An arginine sits in a loop beside a phenylalanine and a proline at this site on bacterial 3-oxoadipate CoA-transferase, the target of a 92-residue minibinder. All complexes here are modeled, and all binding outcomes are predictions rather than measurements.

Target sequence: MIDKQTSDLLEVVSRVNEGDTVAIGGFGGAGSPNMLIDALIKNKNAKNLVIVTNNAGQKEEGIAALLKAGKVRKIICSFPRMKDSWVFEDLYRKGEIELELVPQGNMAERLRASGAGIGAFFTPTGYGTALAEGKETREIDGVNYVLEYPIRVDVALIKAAVADRYGNLTYKKTARNFGPVMAMAAKTTIAEVSEVVEAGQLDPECVVTPGIYVNVFIKV

Starting binder: GPEKLVLMVSISPGDDPDEYMAMPVLINADTKDVLFPLEEAEVLTLDEIADMAIEIDEEYGDGLEVQLVIDAYGVEPEAAEELRELIRERRQ

Predicted complex (target, then binder):
């Protein structure tokens, strides 16, 4: 019987290794897998991480706490500065964390490309600007494009609303953000969920992340 | 040669059909330094975003060329194109 639910938080976060690229879901405070992040901070083997996320966290909680714990060498994100993002700002000013700023659209497509096994793709974003310097370009049907590459993800930590035992996930609209595409992109996807229902109780039309993309989940 | 600045304006859906969550980022393409004019994303109309872009040009541009990138996610392509046009008109 397939049952991807666990209560063993330590084992779950032990799947993150030194140097891993870890995607972490959420936007601002919404949809952040804070229980997984807090547990990851306690994992002594988790260090020198590359974090792929929407933002760099606020105050000293969630992603900001992960940064403050010294676990992260590089962050790839779309909105690193937010209200009370002083942990990231301090580390960045001191040169203690590397930033790769990636537009939201590019981040979504680079993650999707990784999940789809696409080796590279052309996008119009940035063409004709200094952001395209050094990158291959191509004209296709009268439109100019810039070549981009997938973001490789070892582990995804995401938060979802409801799971069944197969790992099928639904999300609250405002908390979805990059969660589904991160689950698709990662070799290992770990979910933190608010509610667990019996098999067959999820409306198939509402399942955003099919269970084939989820390795394990834990209920908060 | 003169330094190049890139103003990247990220937009995604706002709470109302005519509003967008907007975040500007100013990138020095030569040094790779990144400046964040706003402390957080704001929900604005396209006209307000265009006004914001011009204010950033005036405050941070220092007479340098400021290239524009519209980063649209989850919005209709027409909204991104309209924003580009609104900024272009104001830059004239």
């Amino acid at each position: 019987m397939i049952d991807k639910q666990t209560s063993d938080l330590l084992e779950v976060v032990s799947r993150v290794n030194e140097g891993d690229t870890v995607a972490i879901g959420g936007f601002g405070g919404a949809g952040s897998p804070n229980m997984l992040i807090d547990a990851l901070i306690k994992n002594k083997n988790a260090k020198n991480l590359v974090i792929v996320t929407n933002n760099a966290g606020q105050k000293e909680e969630g992603i900001a706490a992960l940064l403050k714990a010294g676990k992260v060498r590089k962050i790839i994100c779309s909105f690193p500065r937010m209200k009370d993002s002083w942990v990231f700002e301090d580390l960045y000013r001191k040169g203690e964390i590397e930033l790769e700023l990636v537009p939201q659209g590019n981040m979504a497509e680079r993650l999707r490309a990784s999940g789809a096994g696409i080796g590279a793709f052309f996008t119009p974003t940035g063409y004709g600007t200094a952001l395209a310097e050094g990158k291959e370009t191509r004209e296709i049907d009268g439109v100019n494009y810039v070549l981009e590459y997938p973001i490789r993800v070892d582990v995804a930590l995401i938060k979802a609303a409801v799971a069944d035992r197969y790992g099928n996930l639904t999300y609250k609209k405002t908390a979805r953000n990059f969660g589904p595409v991160m689950a698709m992109a990662a070799k290992t996807t770990i979910a933190e969920v608010s509610e667990v229902v019996e098999a067959g109780q999820l409306d198939p039309e509402c399942v955003v992340t099919p269970g084939i993309y989820v390795n394990v989940f834990i209920k908060v | 040669g003169p330094e190049k600045l890139v103003l990247m304006v990220s937009i995604s859906p706002g709470d109302d059909p005519d509003e967008y969550m907007a975040m500007p980022v100013l990138i020095n393409a030569d040094t790779k330094d990144v400046l964040f004019p706003l402390e957080e994303a704001e929900v604005l109309t396209l006209d307000e975003i265009a006004d914001m872009a011009i204010e950033i040009d005036e405050e941070y541009g220092d007479g340098l060329e400021v290239q524009l990138v519209i980063d649209a996610y989850g919005v209709e392509p027409e909204a991104a194109e309209e924003l580009r046009e609104l900024i272009r008109e104001r830059r004239q």

Initially, the binder's strands lie against target F79, L101, P103 and L131. Binder loop residue F36 meets target P80 and R81, while binder D71 and Y73 reach target Q104 and G105. Each round changes the current lead, the best binder so far.

## Round 1

Do I11A and L38D compromise recognition of the target? No, predicted recognition improves greatly, and both carry forward.

Neither loop position originally holds a steady target contact. Binder A11 still has none, but D38 gains a backbone hydrogen bond with target R81. The binder shifts, bringing its M21 and M23 against target F79 and P80, respectively. Aspartate may suit the arginine's positive surroundings better than leucine, though the two changes' contributions are not separated.

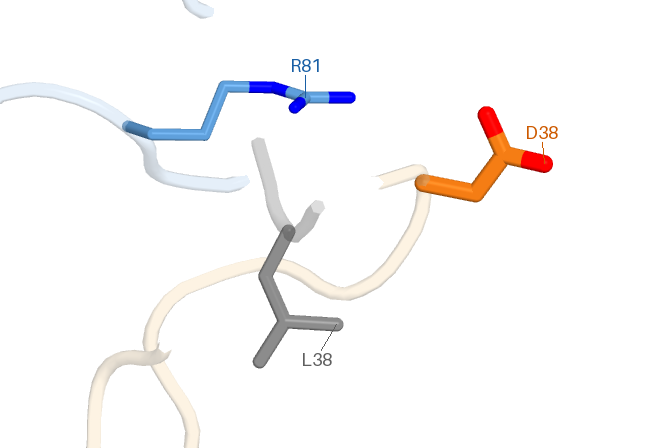
L38D near target R81, with the old binder laid onto the new pose; old side chains are gray, new ones orange and target residues blue. The close-ups each come from a single predicted structure, whose polar contacts are dashed; the text goes by what most predictions agree on, which may be fewer bonds.

## Round 2

Would P37N and E40K make the binder better? Probably not; it looks far worse in the model.

Binder loop residue 37 still hydrogen-bonds with target R81, but K40 loses the contacts E40 makes with target R81 and M82. The pose moves, and binder M21 and M23 lose their new contacts. Repulsion between lysine and arginine may contribute, as may losing proline's rigidity.

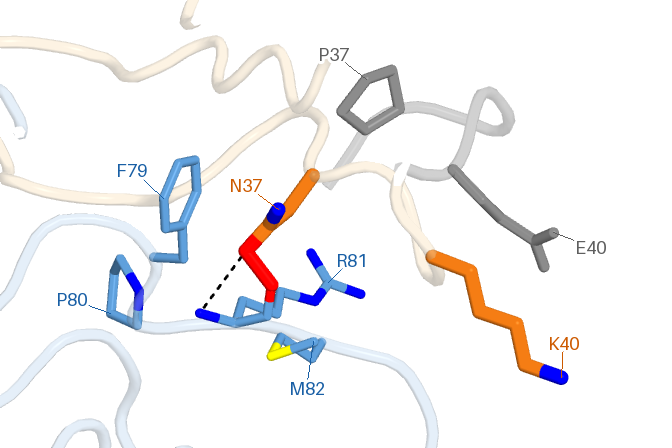
P37N and E40K near target F79 through M82, with the old binder laid onto the new pose.

## Round 3

Do E40I and I70A render the binder less effective at binding the target? Yes, it is predicted to be much less effective.

In the current lead, E40 rests against target R81 and M82, while strand residue I70 grazes target T125. The variant cannot be placed reliably, so contacts do not explain the decline.

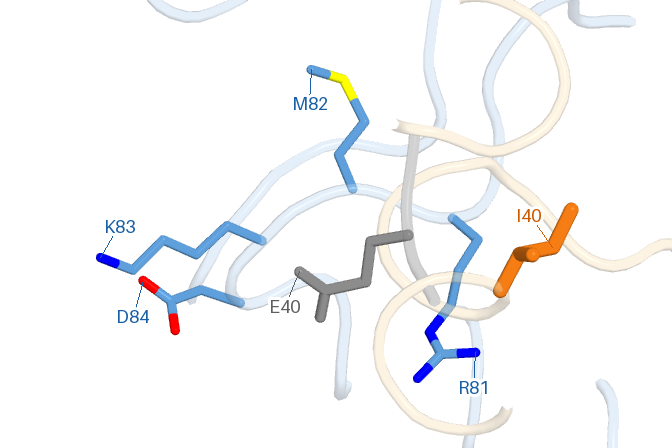
E40I near target R81 through D84, with the variant laid onto the earlier pose.

## Round 4

Would the D38Y and I70M variant bind less well than the current lead? Yes, far less well, by prediction.

No dependable pose emerges. A bulky tyrosine may fit poorly where binder D38 bonds with target R81, but the methionine in the fifth strand could also be responsible.

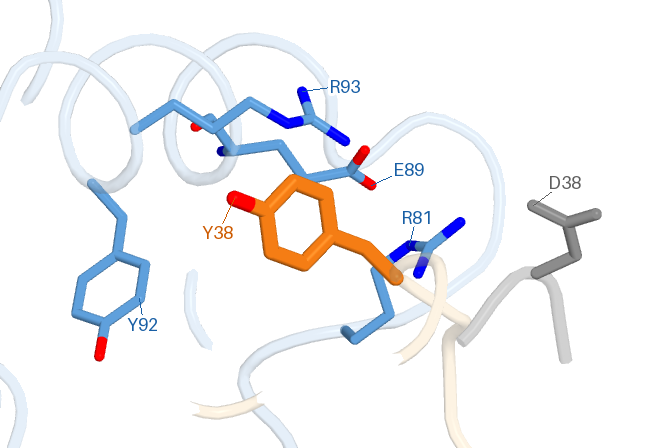
D38Y near target R81, E89, Y92 and R93, with the variant laid onto the earlier pose.

## Round 5

Are V34I and D38N gain-of-affinity substitutions? No, predicted affinity is about unchanged, and the current lead stays.

In the binder's third strand, I34 keeps the backbone hydrogen bond with target Y92 while its packing moves from that tyrosine to target L101. Binder N38 preserves the bond with target R81, suggesting that a small polar side chain matters more here than negative charge.

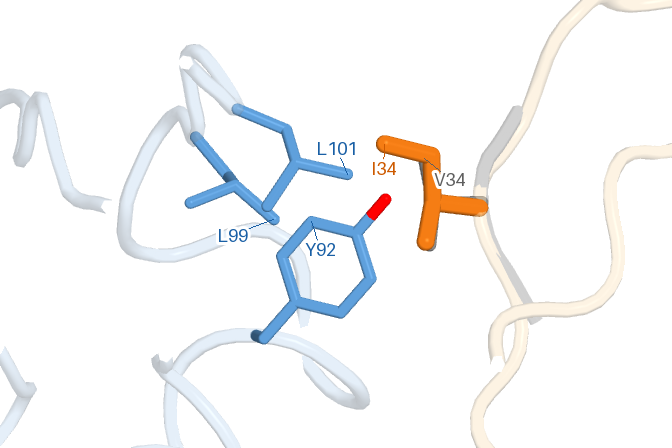
V34I beside target Y92, L99 and L101.

## Round 6

Do E40G and Y73F compromise recognition of the target? Yes, modeled recognition is compromised.

Binder G40 only brushes target R81, giving up glutamate's fuller contact with it and M82. Binder F73 stays against target G105, N106 and E109 and adds packing with F121 and T123, but lacks tyrosine's hydrogen bond to T123. The missing hydroxyl is a plausible cost, though neither change is tested alone.

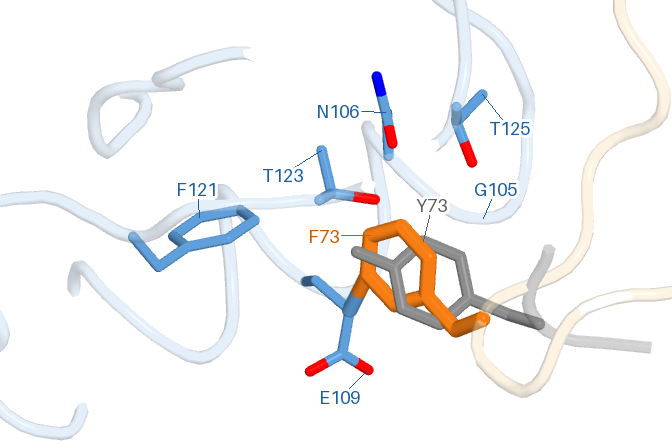
Y73F among target G105, N106, E109, F121, T123 and T125.

## Round 7

Would F36I and Q67F make the binder better? Probably not; the prediction is far worse.

The current lead's F36 nestles among target P80, R81, F88 and Y92, and its strand residue Q67 hydrogen-bonds to the backbone of target A130. Isoleucine lacks the broad ring, and phenylalanine's side chain cannot make that bond. Either could matter, but the variant's placement is uncertain.

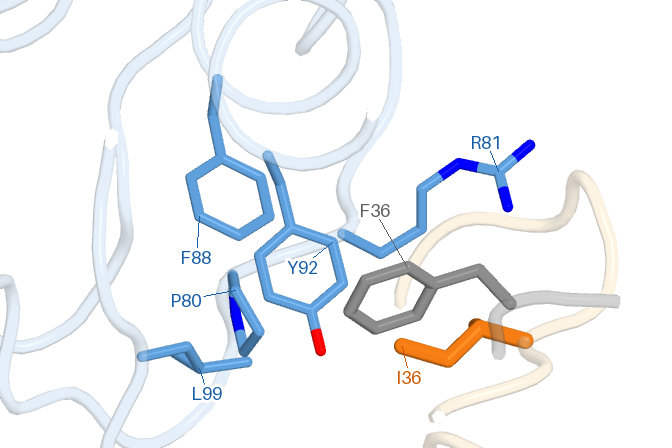
F36I near target P80, R81, F88, Y92 and L99, with the variant laid onto the earlier pose.

## Round 8

Do E39R and E40K render the binder less effective? Yes, computed binding is much weaker.

Binder position 39 skims target R81 before and after, while K40 makes only glancing contact with target R81, M82 and K83. Binder D38 also loses its hydrogen bond. Two new positive charges probably sit poorly opposite this arginine- and lysine-bearing loop.

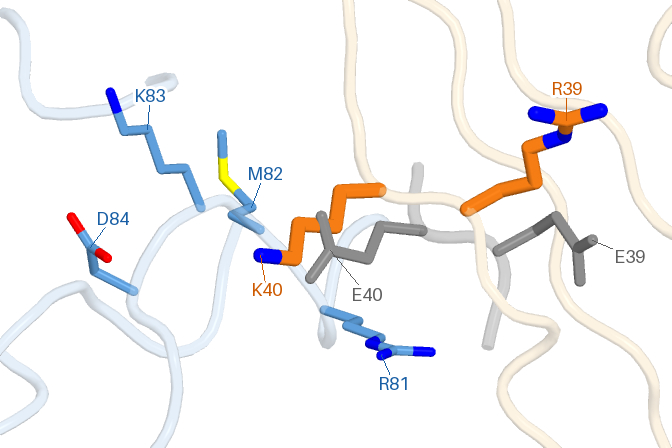
E39R and E40K beside target R81 through D84.

## Round 9

Would the F36Q and Y73S variant bind less well than the current lead? Yes, it is expected to bind far less well.

Binder Q36 hydrogen-bonds with target R81 but gives up target P80, F88 and Y92. Of tyrosine's contacts, binder S73 retains just a faint touch on target G105, and the pose shifts. The new bond apparently cannot compensate for removing both aromatic rings.

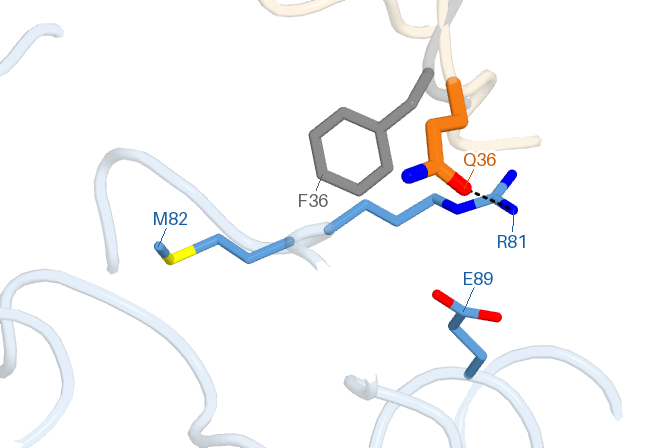
F36Q near target R81, M82 and E89, with the old binder laid onto the new pose.

## Round 10

Do F36Q and Q67F bring a gain of affinity? No, predicted affinity falls sharply.

The model settles on no trustworthy arrangement. The binder again loses the ring that meets target F88 and Y92, along with the amide facing target A130, so the two possible costs remain entangled.

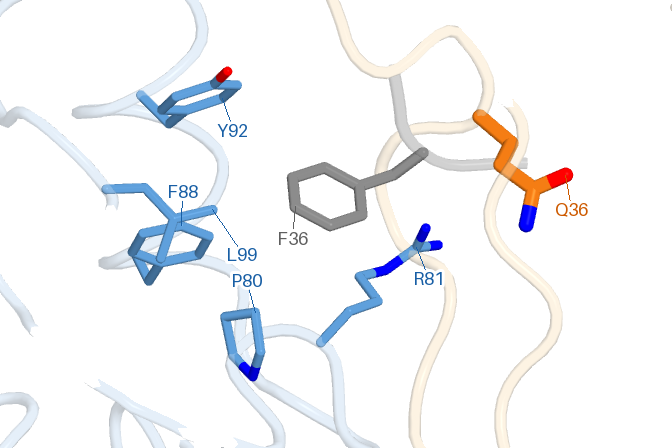
F36Q near target P80, R81, F88, Y92 and L99, with the variant laid onto the earlier pose.

## Round 11

Do M8R and Q67A compromise recognition of the target? Yes, severely, according to the prediction.

In the binder's first strand, residue 8 trades nonpolar contact with target L131 for a hydrogen bond to the backbone of target S78. Binder A67 still touches target T129 but loses the bond to A130, and the pose moves. That loss, or placing a charge near a hydrophobic surface, may account for the decline.

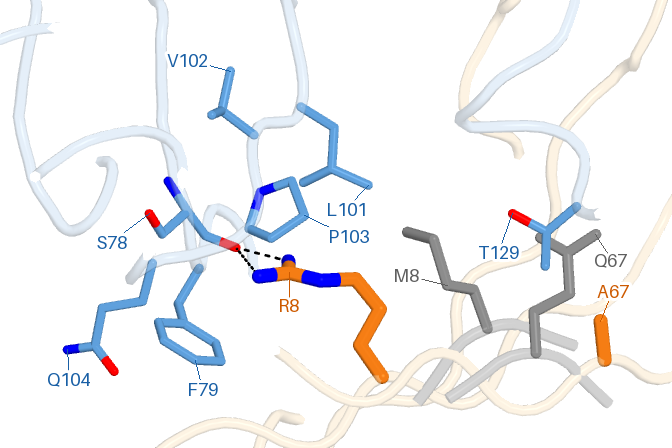
M8R and Q67A near target S78, F79, L101 and T129, with the old binder laid onto the new pose.

## Round 12

Would M21I and D71N make the binder better? Probably not; modeled binding looks much worse.

The current lead's M21, in the second strand, leans on target F79, and its D71 hydrogen-bonds to the backbone of target G105. Isoleucine has less reach, and asparagine is generally a weaker acceptor, but without a reliable pose these explanations are tentative.

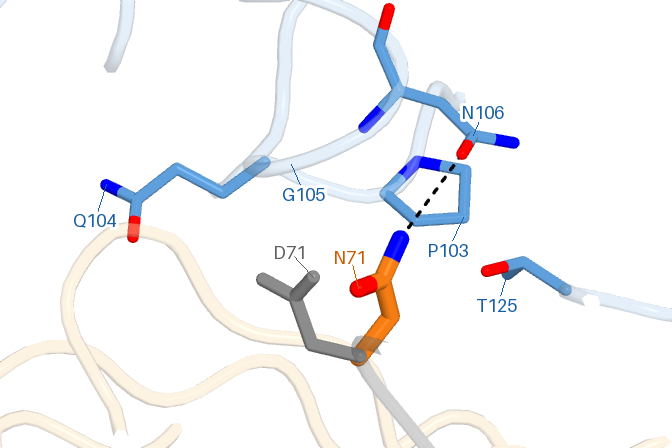
D71N beside target P103 through N106 and T125.

## Round 13

Do D38L and I56V render the binder less effective? Yes, far less effective in the prediction.

Binder helix position 56 has no lasting target contact either way. Restoring leucine at binder position 38 reduces the hydrogen bond with target R81 to a light touch. The pose shifts, separating binder F36 from target P80 and breaking binder K32's salt bridge with target E133. This supports the inference that L38D matters in round 1.

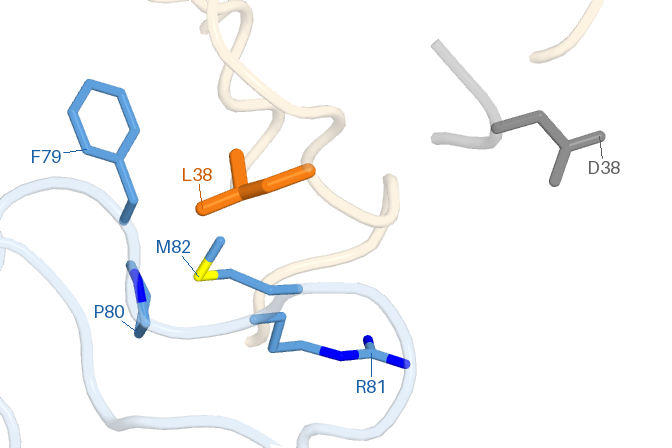
D38L near target F79 through M82, with the old binder laid onto the new pose.

## Round 14

Would the D71E and Y73L variant bind less well than the current lead? Yes, predicted binding is far weaker.

The longer binder E71 keeps the bond to target G105 and adds another to the backbone of Q104. Binder L73, however, touches only target G105, losing N106, E109 and the bond to T123. Losing tyrosine may outweigh the extra bond, although glutamate could carry its own cost.

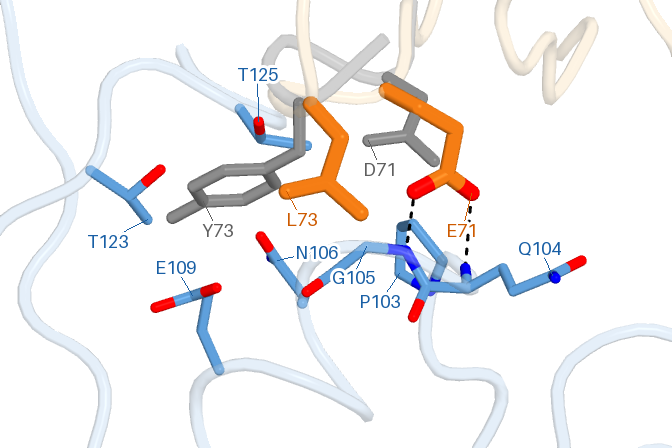
D71E and Y73L beside target Q104, G105, N106, E109 and T123.

## Round 15

Are L26M and E40G gain-of-affinity substitutions? Yes, together they improve predicted affinity, and both are kept.

Binder position 26, in the second strand, has no steady target contact before or after. Binder G40 exchanges glutamate's contacts with target R81 and M82 for a slight brush with R81. Elsewhere, binder M8 gains target L101 and P103, and binder K4 reaches target A130. Local contacts do not explain the gain, which may reflect better seating of the strands. Since E40G is tolerated here, Y73F becomes the likelier liability in round 6.

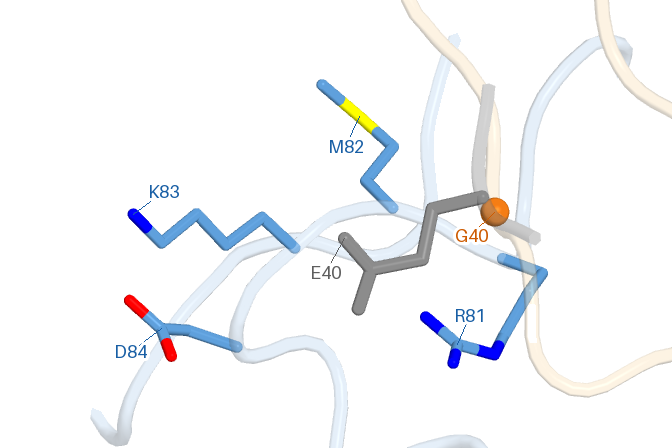
E40G beside target R81 through D84.

## What the target wants

The best design carries I11A, L26M, L38D and E40G. It is predicted to bind far better than the start, with a confidently modeled interface.

Final binder: GPEKLVLMVSASPGDDPDEYMAMPVMINADTKDVLFPDEGAEVLTLDEIADMAIEIDEEYGDGLEVQLVIDAYGVEPEAAEELRELIRERRQ

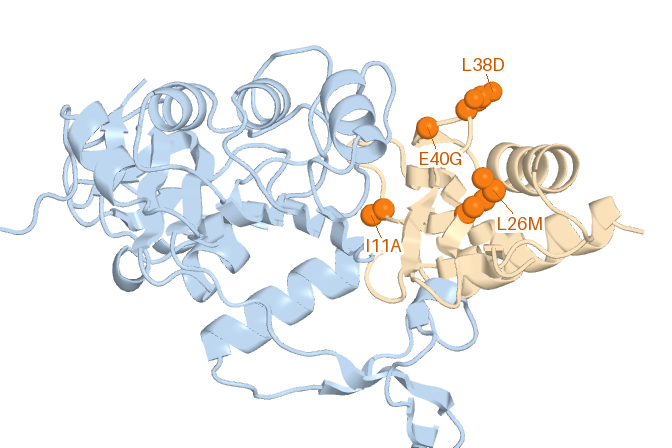
The final complex, with the target pale blue, the binder pale orange and side chains that differ from the start as orange spheres.

The predictions favor two aromatic anchors on the binder: F36 among target P80, R81, F88, Y92 and L99, and Y73 against target G105 and E109, hydrogen-bonded to T123. They also favor a small polar residue, aspartate or asparagine, at binder position 38 beside target R81.

The best model covers target F79, L101, P103 and L131 with nonpolar strand residues, including binder M8, M21 and M23. Binder Q67 and D71 supply hydrogen bonds to the target backbone at A130 and G105.

Because changes come in pairs, individual preferences remain inferences. On the binder, the predictions argue against positive charge at 8, 39 or 40, leucine or tyrosine at 38, replacing Q67 or D71, and giving up either aromatic anchor.